# Tuning an antibody Fv against the terminase small subunit

The target is the terminase small subunit: MGNCEKNDWTKTKQYRNLKRFMIQDLENAGLNREPYLDMVGQYMAFWVQLQMLNQDINERGICVEYQNGNNQMGVTDNKSVAAAVRVNARMESILASLGYKARALKSGASAASGEDDEL

The starting Fv, numbered sequentially along each chain: VH: QVQLQQSGAEVKKPGESLKISCKGSGYSFTLFYIGWVRQMPGKGLEWMGIIDPSKSKTRYSPSFQGQVTISADKSISTAYMQWSSLKASDTAMYYCARIGNNFFPTPFTRNFYYIHIWGQGTMVTVSS VL: DIQMTQSPSTLSASVGDRVTITCRASQSVFDSVAWYQQKPGKAPKLLIYQTEILQSGVPSRFSGSESGTEFTLTISSLQPDDFATYYCQQYLKFLFTFGQGTKLEIK

Predicted structure:
Amino acid sequence: MGNCEKNDWTKTKQYRNLKRFMIQDLENAGLNREPYLDMVGQYMAFWVQLQMLNQDINERGICVEYQNGNNQMGVTDNKSVAAAVRVNARMESILASLGYKARALKSGASAASGEDDEL
Amino acid sequence: QVQLQQSGAEVKKPGESLKISCKGSGYSFTLFYIGWVRQMPGKGLEWMGIIDPSKSKTRYSPSFQGQVTISADKSISTAYMQWSSLKASDTAMYYCARIGNNFFPTPFTRNFYYIHIWGQGTMVTVSS
Amino acid sequence: DIQMTQSPSTLSASVGDRVTITCRASQSVFDSVAWYQQKPGKAPKLLIYQTEILQSGVPSRFSGSESGTEFTLTISSLQPDDFATYYCQQYLKFLFTFGQGTKLEIK
Repeated sequence: MGNCEKNDWTKTKQYRNLKRFMIQDLENAGLNREPYLDMVGQYMAFWVQLQMLNQDINERGICVEYQNGNNQMGVTDNKSVAAAVRVNARMESILASLGYKARALKSGASAASGEDDEL
Repeated sequence: QVQLQQSGAEVKKPGESLKISCKGSGYSFTLFYIGWVRQMPGKGLEWMGIIDPSKSKTRYSPSFQGQVTISADKSISTAYMQWSSLKASDTAMYYCARIGNNFFPTPFTRNFYYIHIWGQGTMVTVSS
Repeated sequence: DIQMTQSPSTLSASVGDRVTITCRASQSVFDSVAWYQQKPGKAPKLLIYQTEILQSGVPSRFSGSESGTEFTLTISSLQPDDFATYYCQQYLKFLFTFGQGTKLEIK
């Protein structure tokens, strides 16, 4: 279900900065034209979906409990997990098609975000 | 559904040891960090430290390093905070908190380390 | 350490007023700021994360914004239920820090 009320990730600074960053990369590579611009647009659409899905997973968890009609307790997957796996896979495919490598993106993202620290 | 249930209030004397608990339910315990927050009577919130229950890796606020021990027993979905020798200045409300996570990181994804789920708190009173 | 300096300490206002509460970060935290509401005798409750994103179930009269390292919580039309203490928090790094708190008193 996700939180579709009142939150518009397309109006966040994160969204605008990321989109601008990717378009600038296309310009620097001489690729600021179709179909590459359309690929950035697709990436940003999936990026929005991934934020909403990760939010739902944080709120409801990866597994949700339910009781069946026989007084047995069961567990089922949060559907947002499977959706997030599919969205993430598409986003990785788009990055590969745009010529990005994980190390190069990590370097740029680390400089922009400051959040590559792990516990 | 998702909740953190903390152990009951404690009344202790200076010098006594104490271990308080925080049991997570309704979610996969080892997939989220657990943090601890102190609130002294009439005062604000103070971050104490955090644990990754899957790896038993901790990080403490400098003010609390060496003052408390944070631990977890993942087999019973429970995190702990422990004092070896309580002081009167340890009198406070202690909250555990489930820290958000980024389960599908990308190079451009921001962290989700805000606190959505708080425990109800454990009041600890240390007095002669 | 990243310090979060919150002001004012206490704010008195009437029902219907627009109020603002401010937190200043000692260095860039990007948009990794959350706001919490705490009522007497209760655990804190998340209002806003990522500077401006409302938590599910939070009334739309609450909003968040930033300019540089200064973060603002705004209540556009104060309601009786909004009297509480409010805290900002940065979560850019695992050494999280809270602002000192703002007690909002309703006349």

No experimental measurements were used, so all structures and binding effects here are computational predictions.

## The heavy-chain loops and light-chain CDR-L2

The first mutant is heavy-chain R59Y/R98P, in CDR-H2 and CDR-H3. The starting design has no dependable pose, so neither arginine has a known partner. If this pair is introduced, the predicted verdict for binding is impairment. The mutant has no dependable pose either, leaving no contacts to explain the result.

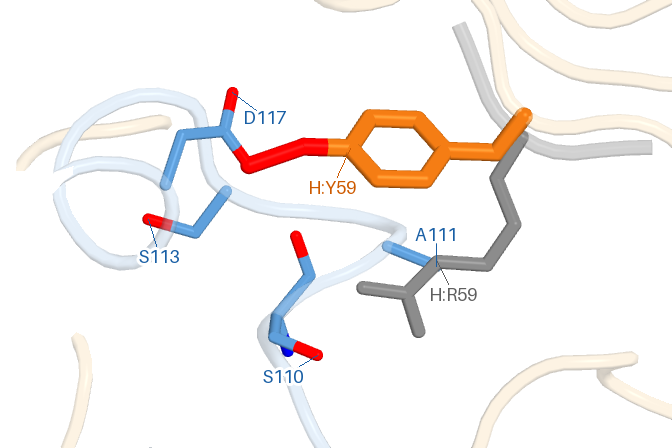
Heavy-chain R59Y near target S110, A111, S113 and D117, with the old binder laid onto the new pose, the old side chain gray, the new one orange and target residues blue. In every panel, a dashed line is a polar contact in that particular model; the text counts only contacts that most of the models share.

Heavy-chain G26L/R59M, in CDR-H1 and CDR-H2, also begins without known contacts. Taken as a pair, these mutations appear roughly binding-neutral in the prediction. L26 rests against target E65 and M59 against target L119, but new contacts need not mean a better design. The starting sequence remains the current lead.

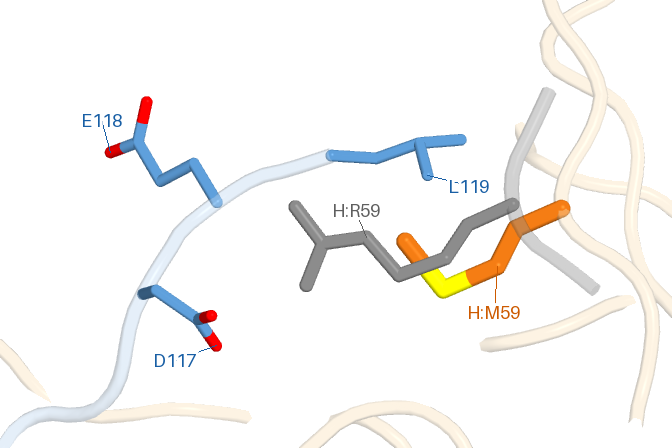
Heavy-chain R59M with target D117, E118 and L119.

Next, heavy-chain N111R in CDR-H3 joins light-chain Y49F in the framework, both at positions with no assigned partner. If you make these mutations, predicted binding goes up, and the mutant becomes the current lead. R111 packs against target D117, while F49 makes no consistent contact. A positive side chain plausibly suits the target's acidic tail, although no salt bridge is seen and either mutation could be responsible.

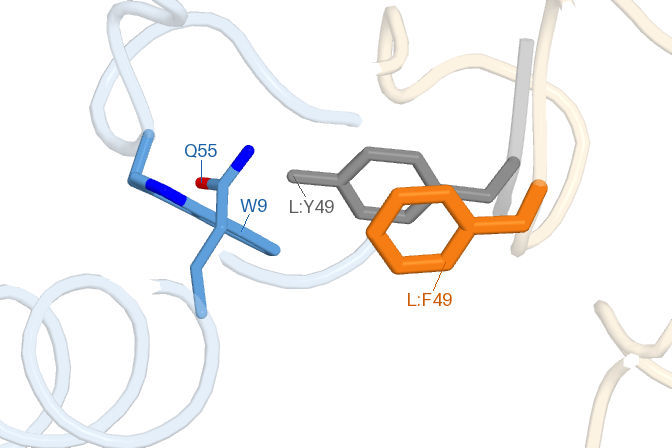
Light-chain Y49F with target W9 and Q55.

Heavy-chain F108Y/T109R alters CDR-H3, where F108 lies against target L18, Y43, L95 and Y100, and T109 grazes target W47. With both introduced, the predicted verdict is severe impairment. The pose becomes unreliable. A hydroxyl and a bulky charged group may be hard to accommodate on this largely hydrophobic surface.

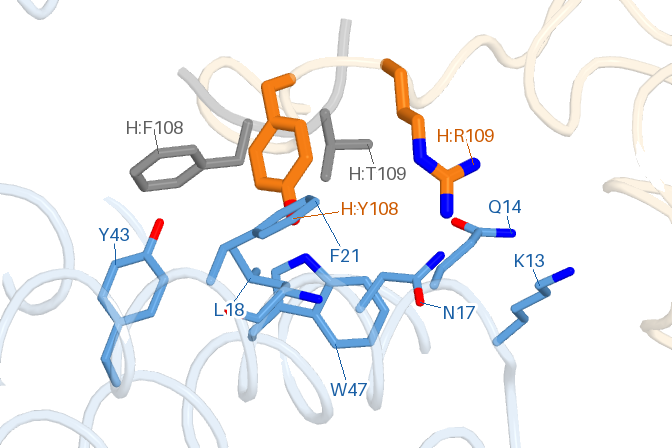
Heavy-chain F108Y/T109R laid onto the current lead's pose, with target Q14, L18, F21, Y43 and W47.

In light-chain S32D/L54F, S32 of CDR-L1 has no regular partner, and L54 of CDR-L2 hydrogen-bonds through its backbone to target N7. Together, the mutations appear to favor modelled binding, and both are carried forward. D32 still has no regular partner. F54 keeps the backbone bond, adds one to target Q55 and packs against N7. The larger ring may help seat the loop, though an indirect contribution from D32 is possible.

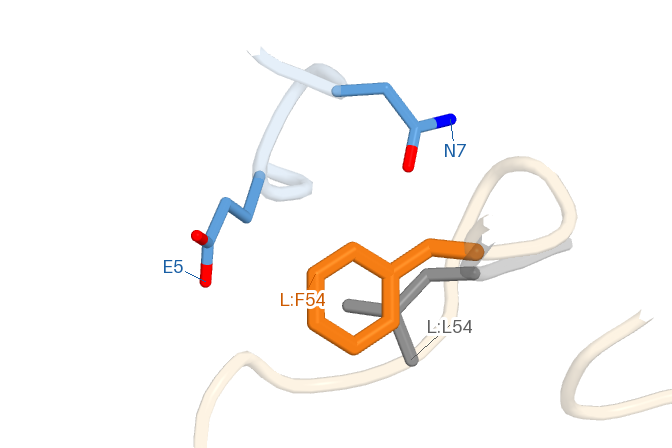
Light-chain L54F with target E5 and N7.

## CDR-H3 and the target's helices

Heavy-chain F103L/P105A/P107I/H116N reworks CDR-H3. F103 packs on target I57 and N58, with a backbone hydrogen bond to target N54. P105 brushes target N88, P107 lies against target L95 and L105, and H116 against target N58 and E59. If you make all four mutations, predicted binding rises, and this becomes the current lead.

L103, A105 and I107 touch the target only lightly, while N116 hydrogen-bonds to the backbone of target N58. The neighbors gain: heavy-chain F104 reaches target I57, and heavy-chain T106 packs on target M91 and hydrogen-bonds to target Y43. Light-chain E52 loses its contacts with target T12 and K13. Removing the prolines may let the loop settle against the helices, but no single mutation can take the credit.

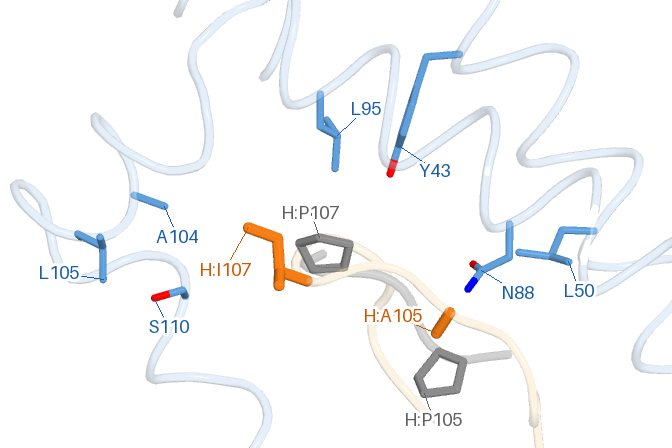
Heavy-chain P107I/P105A with target Y43, L50, N88, L95 and L105.

Heavy-chain F104L/F112V replaces two aromatic rings. F104 sits among target L50, I57, V81, A84 and V85, with a backbone bond to target N54, and F112 packs on target W9. If these mutations are introduced, the computed verdict is a large impairment. L104 keeps the backbone bond and touches target A84, V85 and N88, but loses L50, I57 and V81. V112 has no consistent contact, and heavy-chain Y113 lets go of target D117. The smaller side chains probably cannot span the surfaces the rings cover.

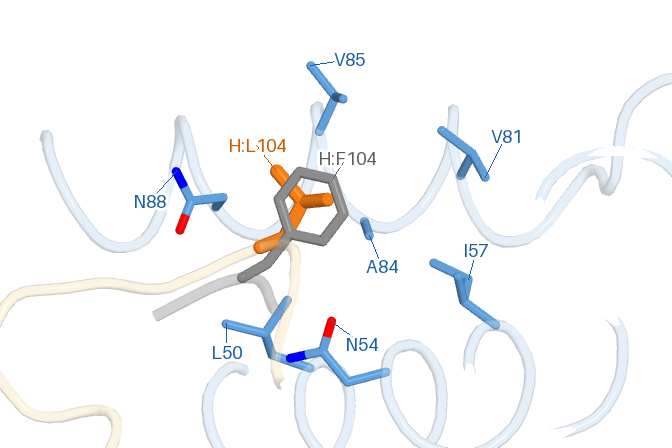
Heavy-chain F104L with target L50, N54, I57, V81, A84, V85 and N88.

In heavy-chain G26S/N116L, G26 skims target G61 and I62, and N116 hydrogen-bonds to the backbone of target N58. Taken together, the mutations appear to strongly disfavor predicted binding. S26 grazes target E65, and L116 packs on target N58 and E59 but has no polar group to make the bond. Heavy-chain F112 also leaves target W9. The missing hydrogen bond is a plausible cause, though G26S may contribute.

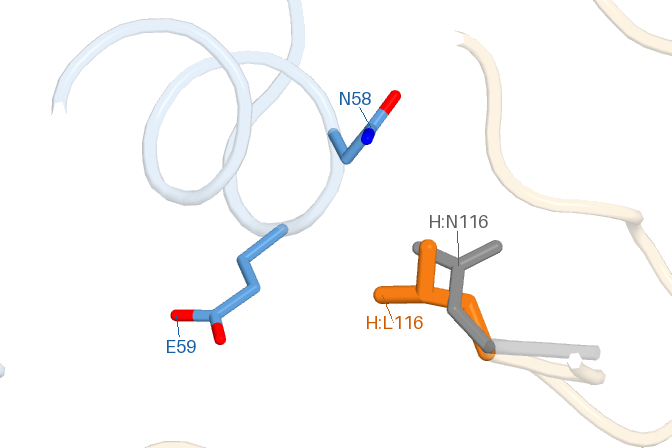
Heavy-chain N116L with target N58 and E59.

Heavy-chain N102K comes with light-chain I53T. N102 packs against target N54, and I53 against target N7 and W9. If you make this pair, predicted binding falls sharply, and no reliable pose remains. Lysine may be too long or too charged for its site, and threonine offers W9 less hydrophobic surface, but these explanations cannot be separated.

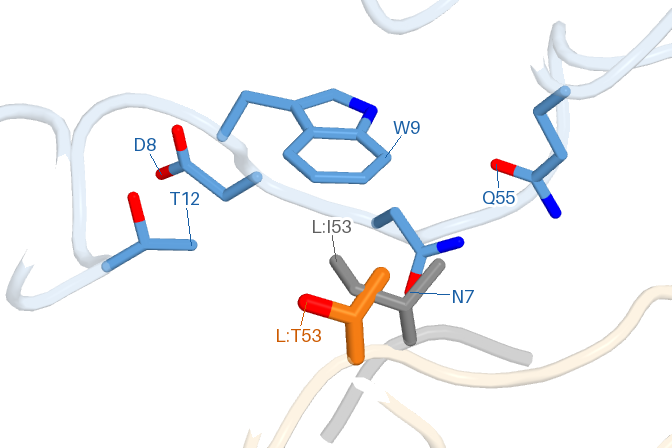
Light-chain I53T with target N7, D8, W9, T12 and Q55.

## The target's tail and neighboring surfaces

The next mutant combines heavy-chain Y33L/L103F with light-chain F30Y/F94N. Heavy-chain Y33 packs on target L119 and hydrogen-bonds to its backbone, while L103 brushes target N54 and I57. Light-chain F30 lies against target K13 and Q14, and F94 against target E118 and L119. With this set introduced, the predicted verdict is impairment.

L33 keeps the packing but loses the bond, Y30 only skims K13, and N94 has no stable partner. Heavy-chain K57 also loses its bond to L119. F103 regains its backbone bond to N54 and its packing on I57, so a looser hold on the tail is a likely, though unproven, explanation.

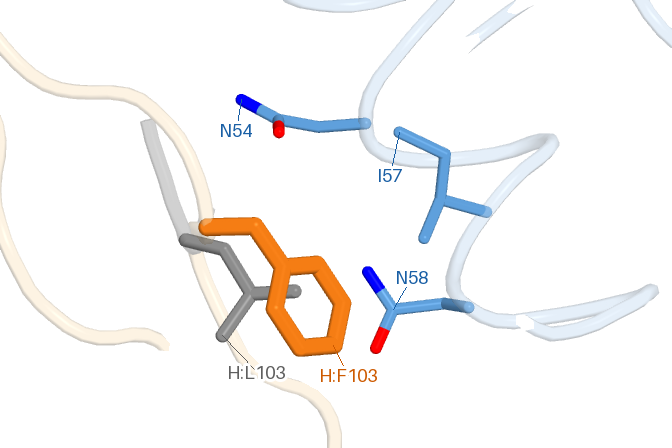
Heavy-chain L103F with target N54, I57 and N58.

Heavy-chain F108L is paired with light-chain F94Y. F108 now contacts target L18, F21, L95 and Y100, and F94 covers target E118 and L119. As a pair, the mutations appear about neutral for computed binding, and the current lead is retained. L108 keeps most of its partners, exchanging target F21 for M22. Y94 keeps its packing and adds a hydrogen bond to the backbone of target D117. Both seem to preserve the local chemistry. Heavy-chain R110 loses its backbone bond to target Q14, which suggests that this bond is dispensable.

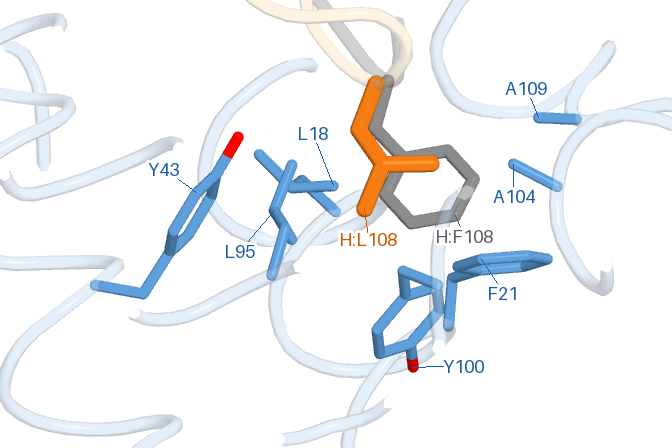
Heavy-chain F108L with target L18, F21, Y43, L95 and Y100.

Heavy-chain Y33D accompanies light-chain D31N. Y33 holds target L119, while D31 packs on target T12 and K13 and hydrogen-bonds to the backbone of target K13 and Q14. If you make both mutations, predicted binding goes down. D33 only grazes L119, and heavy-chain K55 loses its salt bridge to target E118. N31 still packs on K13 and bonds to Q14, but loses T12. The mutant adds negative charge beside an acidic tail and removes it beside a lysine, and either could be costly.

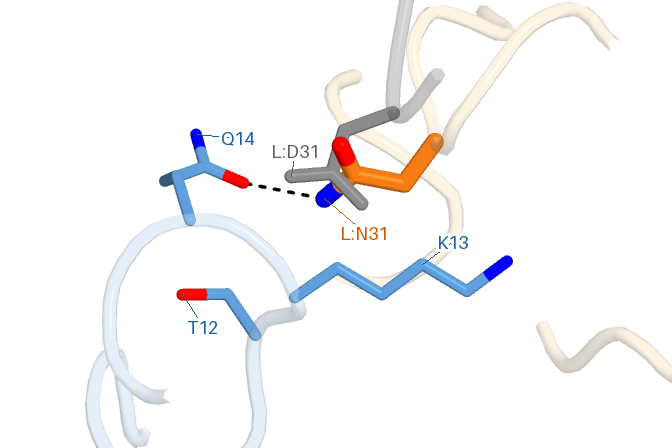
Light-chain D31N with target T12, K13 and Q14.

## The helical face and its edges

In heavy-chain G100A/F104V, G100 lightly touches target N58, and F104 fills the hydrophobic patch around target I57 and V81. If these mutations are introduced, the modelled verdict is severe impairment. A100 packs on N58, but V104 reaches only target L50 and N88, and heavy-chain T106 loses target Y43, M91 and E92. As with leucine earlier, a smaller residue at 104 seems to underfill the patch, although the added methyl at 100 could also shift the loop.

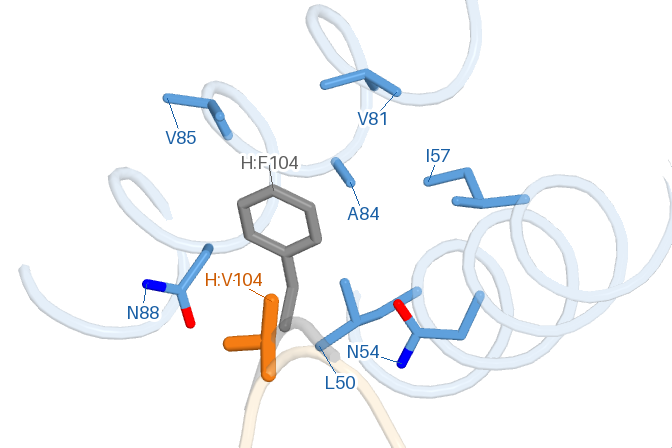
Heavy-chain F104V with target L50, N54, I57, V81, A84, V85 and N88.

Heavy-chain T109E/R111Q changes T109, which now hydrogen-bonds to target W47, and R111, which packs on target D117. Taken together, the mutations appear to weaken predicted binding greatly. Both new residues keep those contacts, so the direct interactions do not explain the drop. Nearby, heavy-chain F112 loses target W9 and light-chain D31 loses its packing on target K13. A more negative loop may suit the acidic tail poorly.

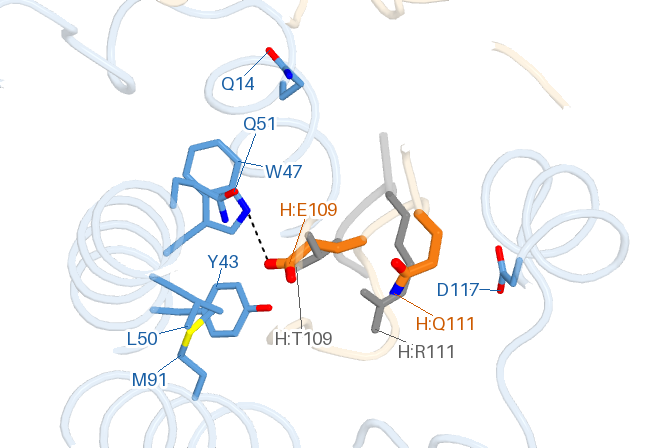
Heavy-chain T109E/R111Q with target Q14, Y43, W47, Q51 and D117.

In heavy-chain N102K/L103F, N102 rests on target N54, and L103 skims target N54 and I57. If you make this pair, predicted binding drops steeply. K102 finds no consistent partner, and F103 moves to target V81. Heavy-chain T106 loses target E92, and heavy-chain F108 loses target F21. Both mutants carrying N102K fare very poorly, which points toward the lysine disturbing the loop, though it is never tested alone.

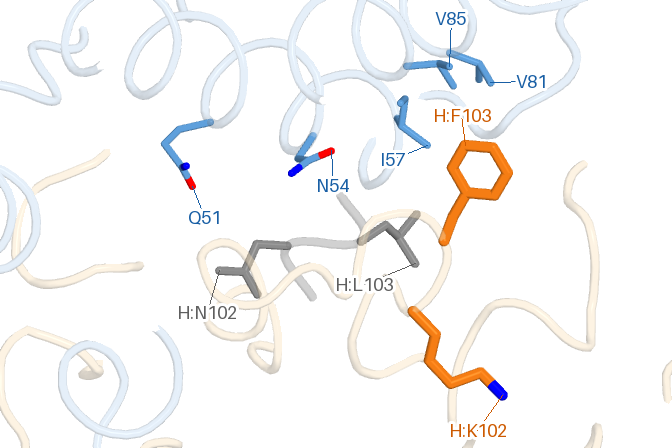
Heavy-chain L103F/N102K with target Q51, N54, I57, V81 and V85.

Heavy-chain Y33P is combined with light-chain I53V. Y33 packs on and bonds to target L119, and I53 lies against target N7 and W9. With both introduced, the predicted verdict is a large impairment. V53 keeps its partners, whereas P33 makes no stable contact and the salt bridge from heavy-chain K55 to target E118 disappears. Proline is the likelier cause: it lacks the ring and hydroxyl that hold the tail, and it constrains the backbone.

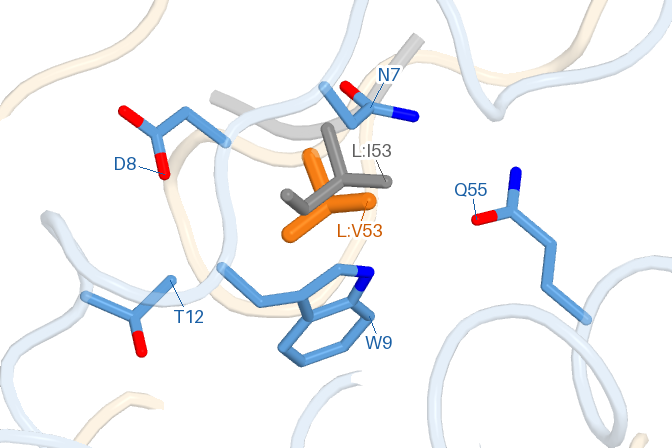
Light-chain I53V with target N7, D8, W9, T12 and Q55.

## The interface as a whole

The best design carries heavy-chain F103L/P105A/P107I/N111R/H116N and light-chain S32D/Y49F/L54F. It is predicted to bind far better than the starting Fv, with moderate confidence in the modelled interface.

Its sequence is: VH: QVQLQQSGAEVKKPGESLKISCKGSGYSFTLFYIGWVRQMPGKGLEWMGIIDPSKSKTRYSPSFQGQVTISADKSISTAYMQWSSLKASDTAMYYCARIGNNLFATIFTRRFYYINIWGQGTMVTVSS VL: DIQMTQSPSTLSASVGDRVTITCRASQSVFDDVAWYQQKPGKAPKLLIFQTEIFQSGVPSRFSGSESGTEFTLTISSLQPDDFATYYCQQYLKFLFTFGQGTKLEIK

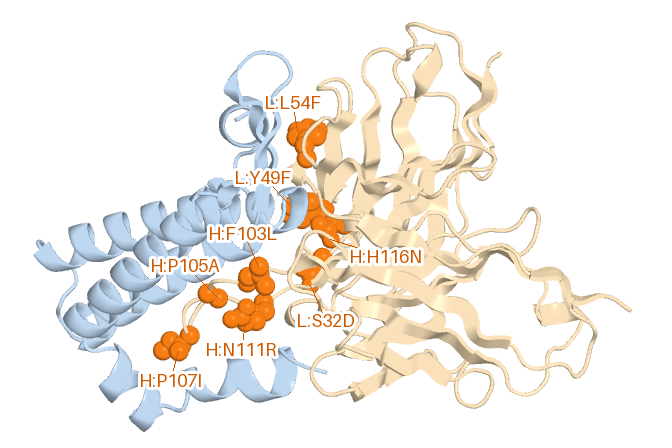
The whole final complex, with the target pale blue, the binder pale orange and side chains that differ from the start shown as orange spheres.

Because every mutant combines mutations, preferences at single positions are inferences. On the target's helices, the predictions favor a CDR-H3 with a large aromatic at heavy-chain 104, covering target L50, I57, V81, A84 and V85, and phenylalanine or leucine at heavy-chain 108, against target L18, L95 and Y100. Compact polar residues complete this face: heavy-chain N102, T106, T109 and N116 meet target N54, Y43, W47 and N58, respectively.

At the target's acidic tail, they favor heavy-chain Y33 and phenylalanine or tyrosine at light-chain 94 around L119, supported by the positive heavy-chain K55, K57 and R111. Near the target's N-terminus, they favor hydrophobic heavy-chain F112 and light-chain F49, I53 and F54 around N7 and W9, with acidic light-chain D31 and E66 beside target K13.

The predictions argue against shrinking heavy-chain F104 or F112, replacing heavy-chain Y33, putting long charged side chains at heavy-chain 102 or 109, and removing the polar group at heavy-chain 116 or the positive charge at heavy-chain 111.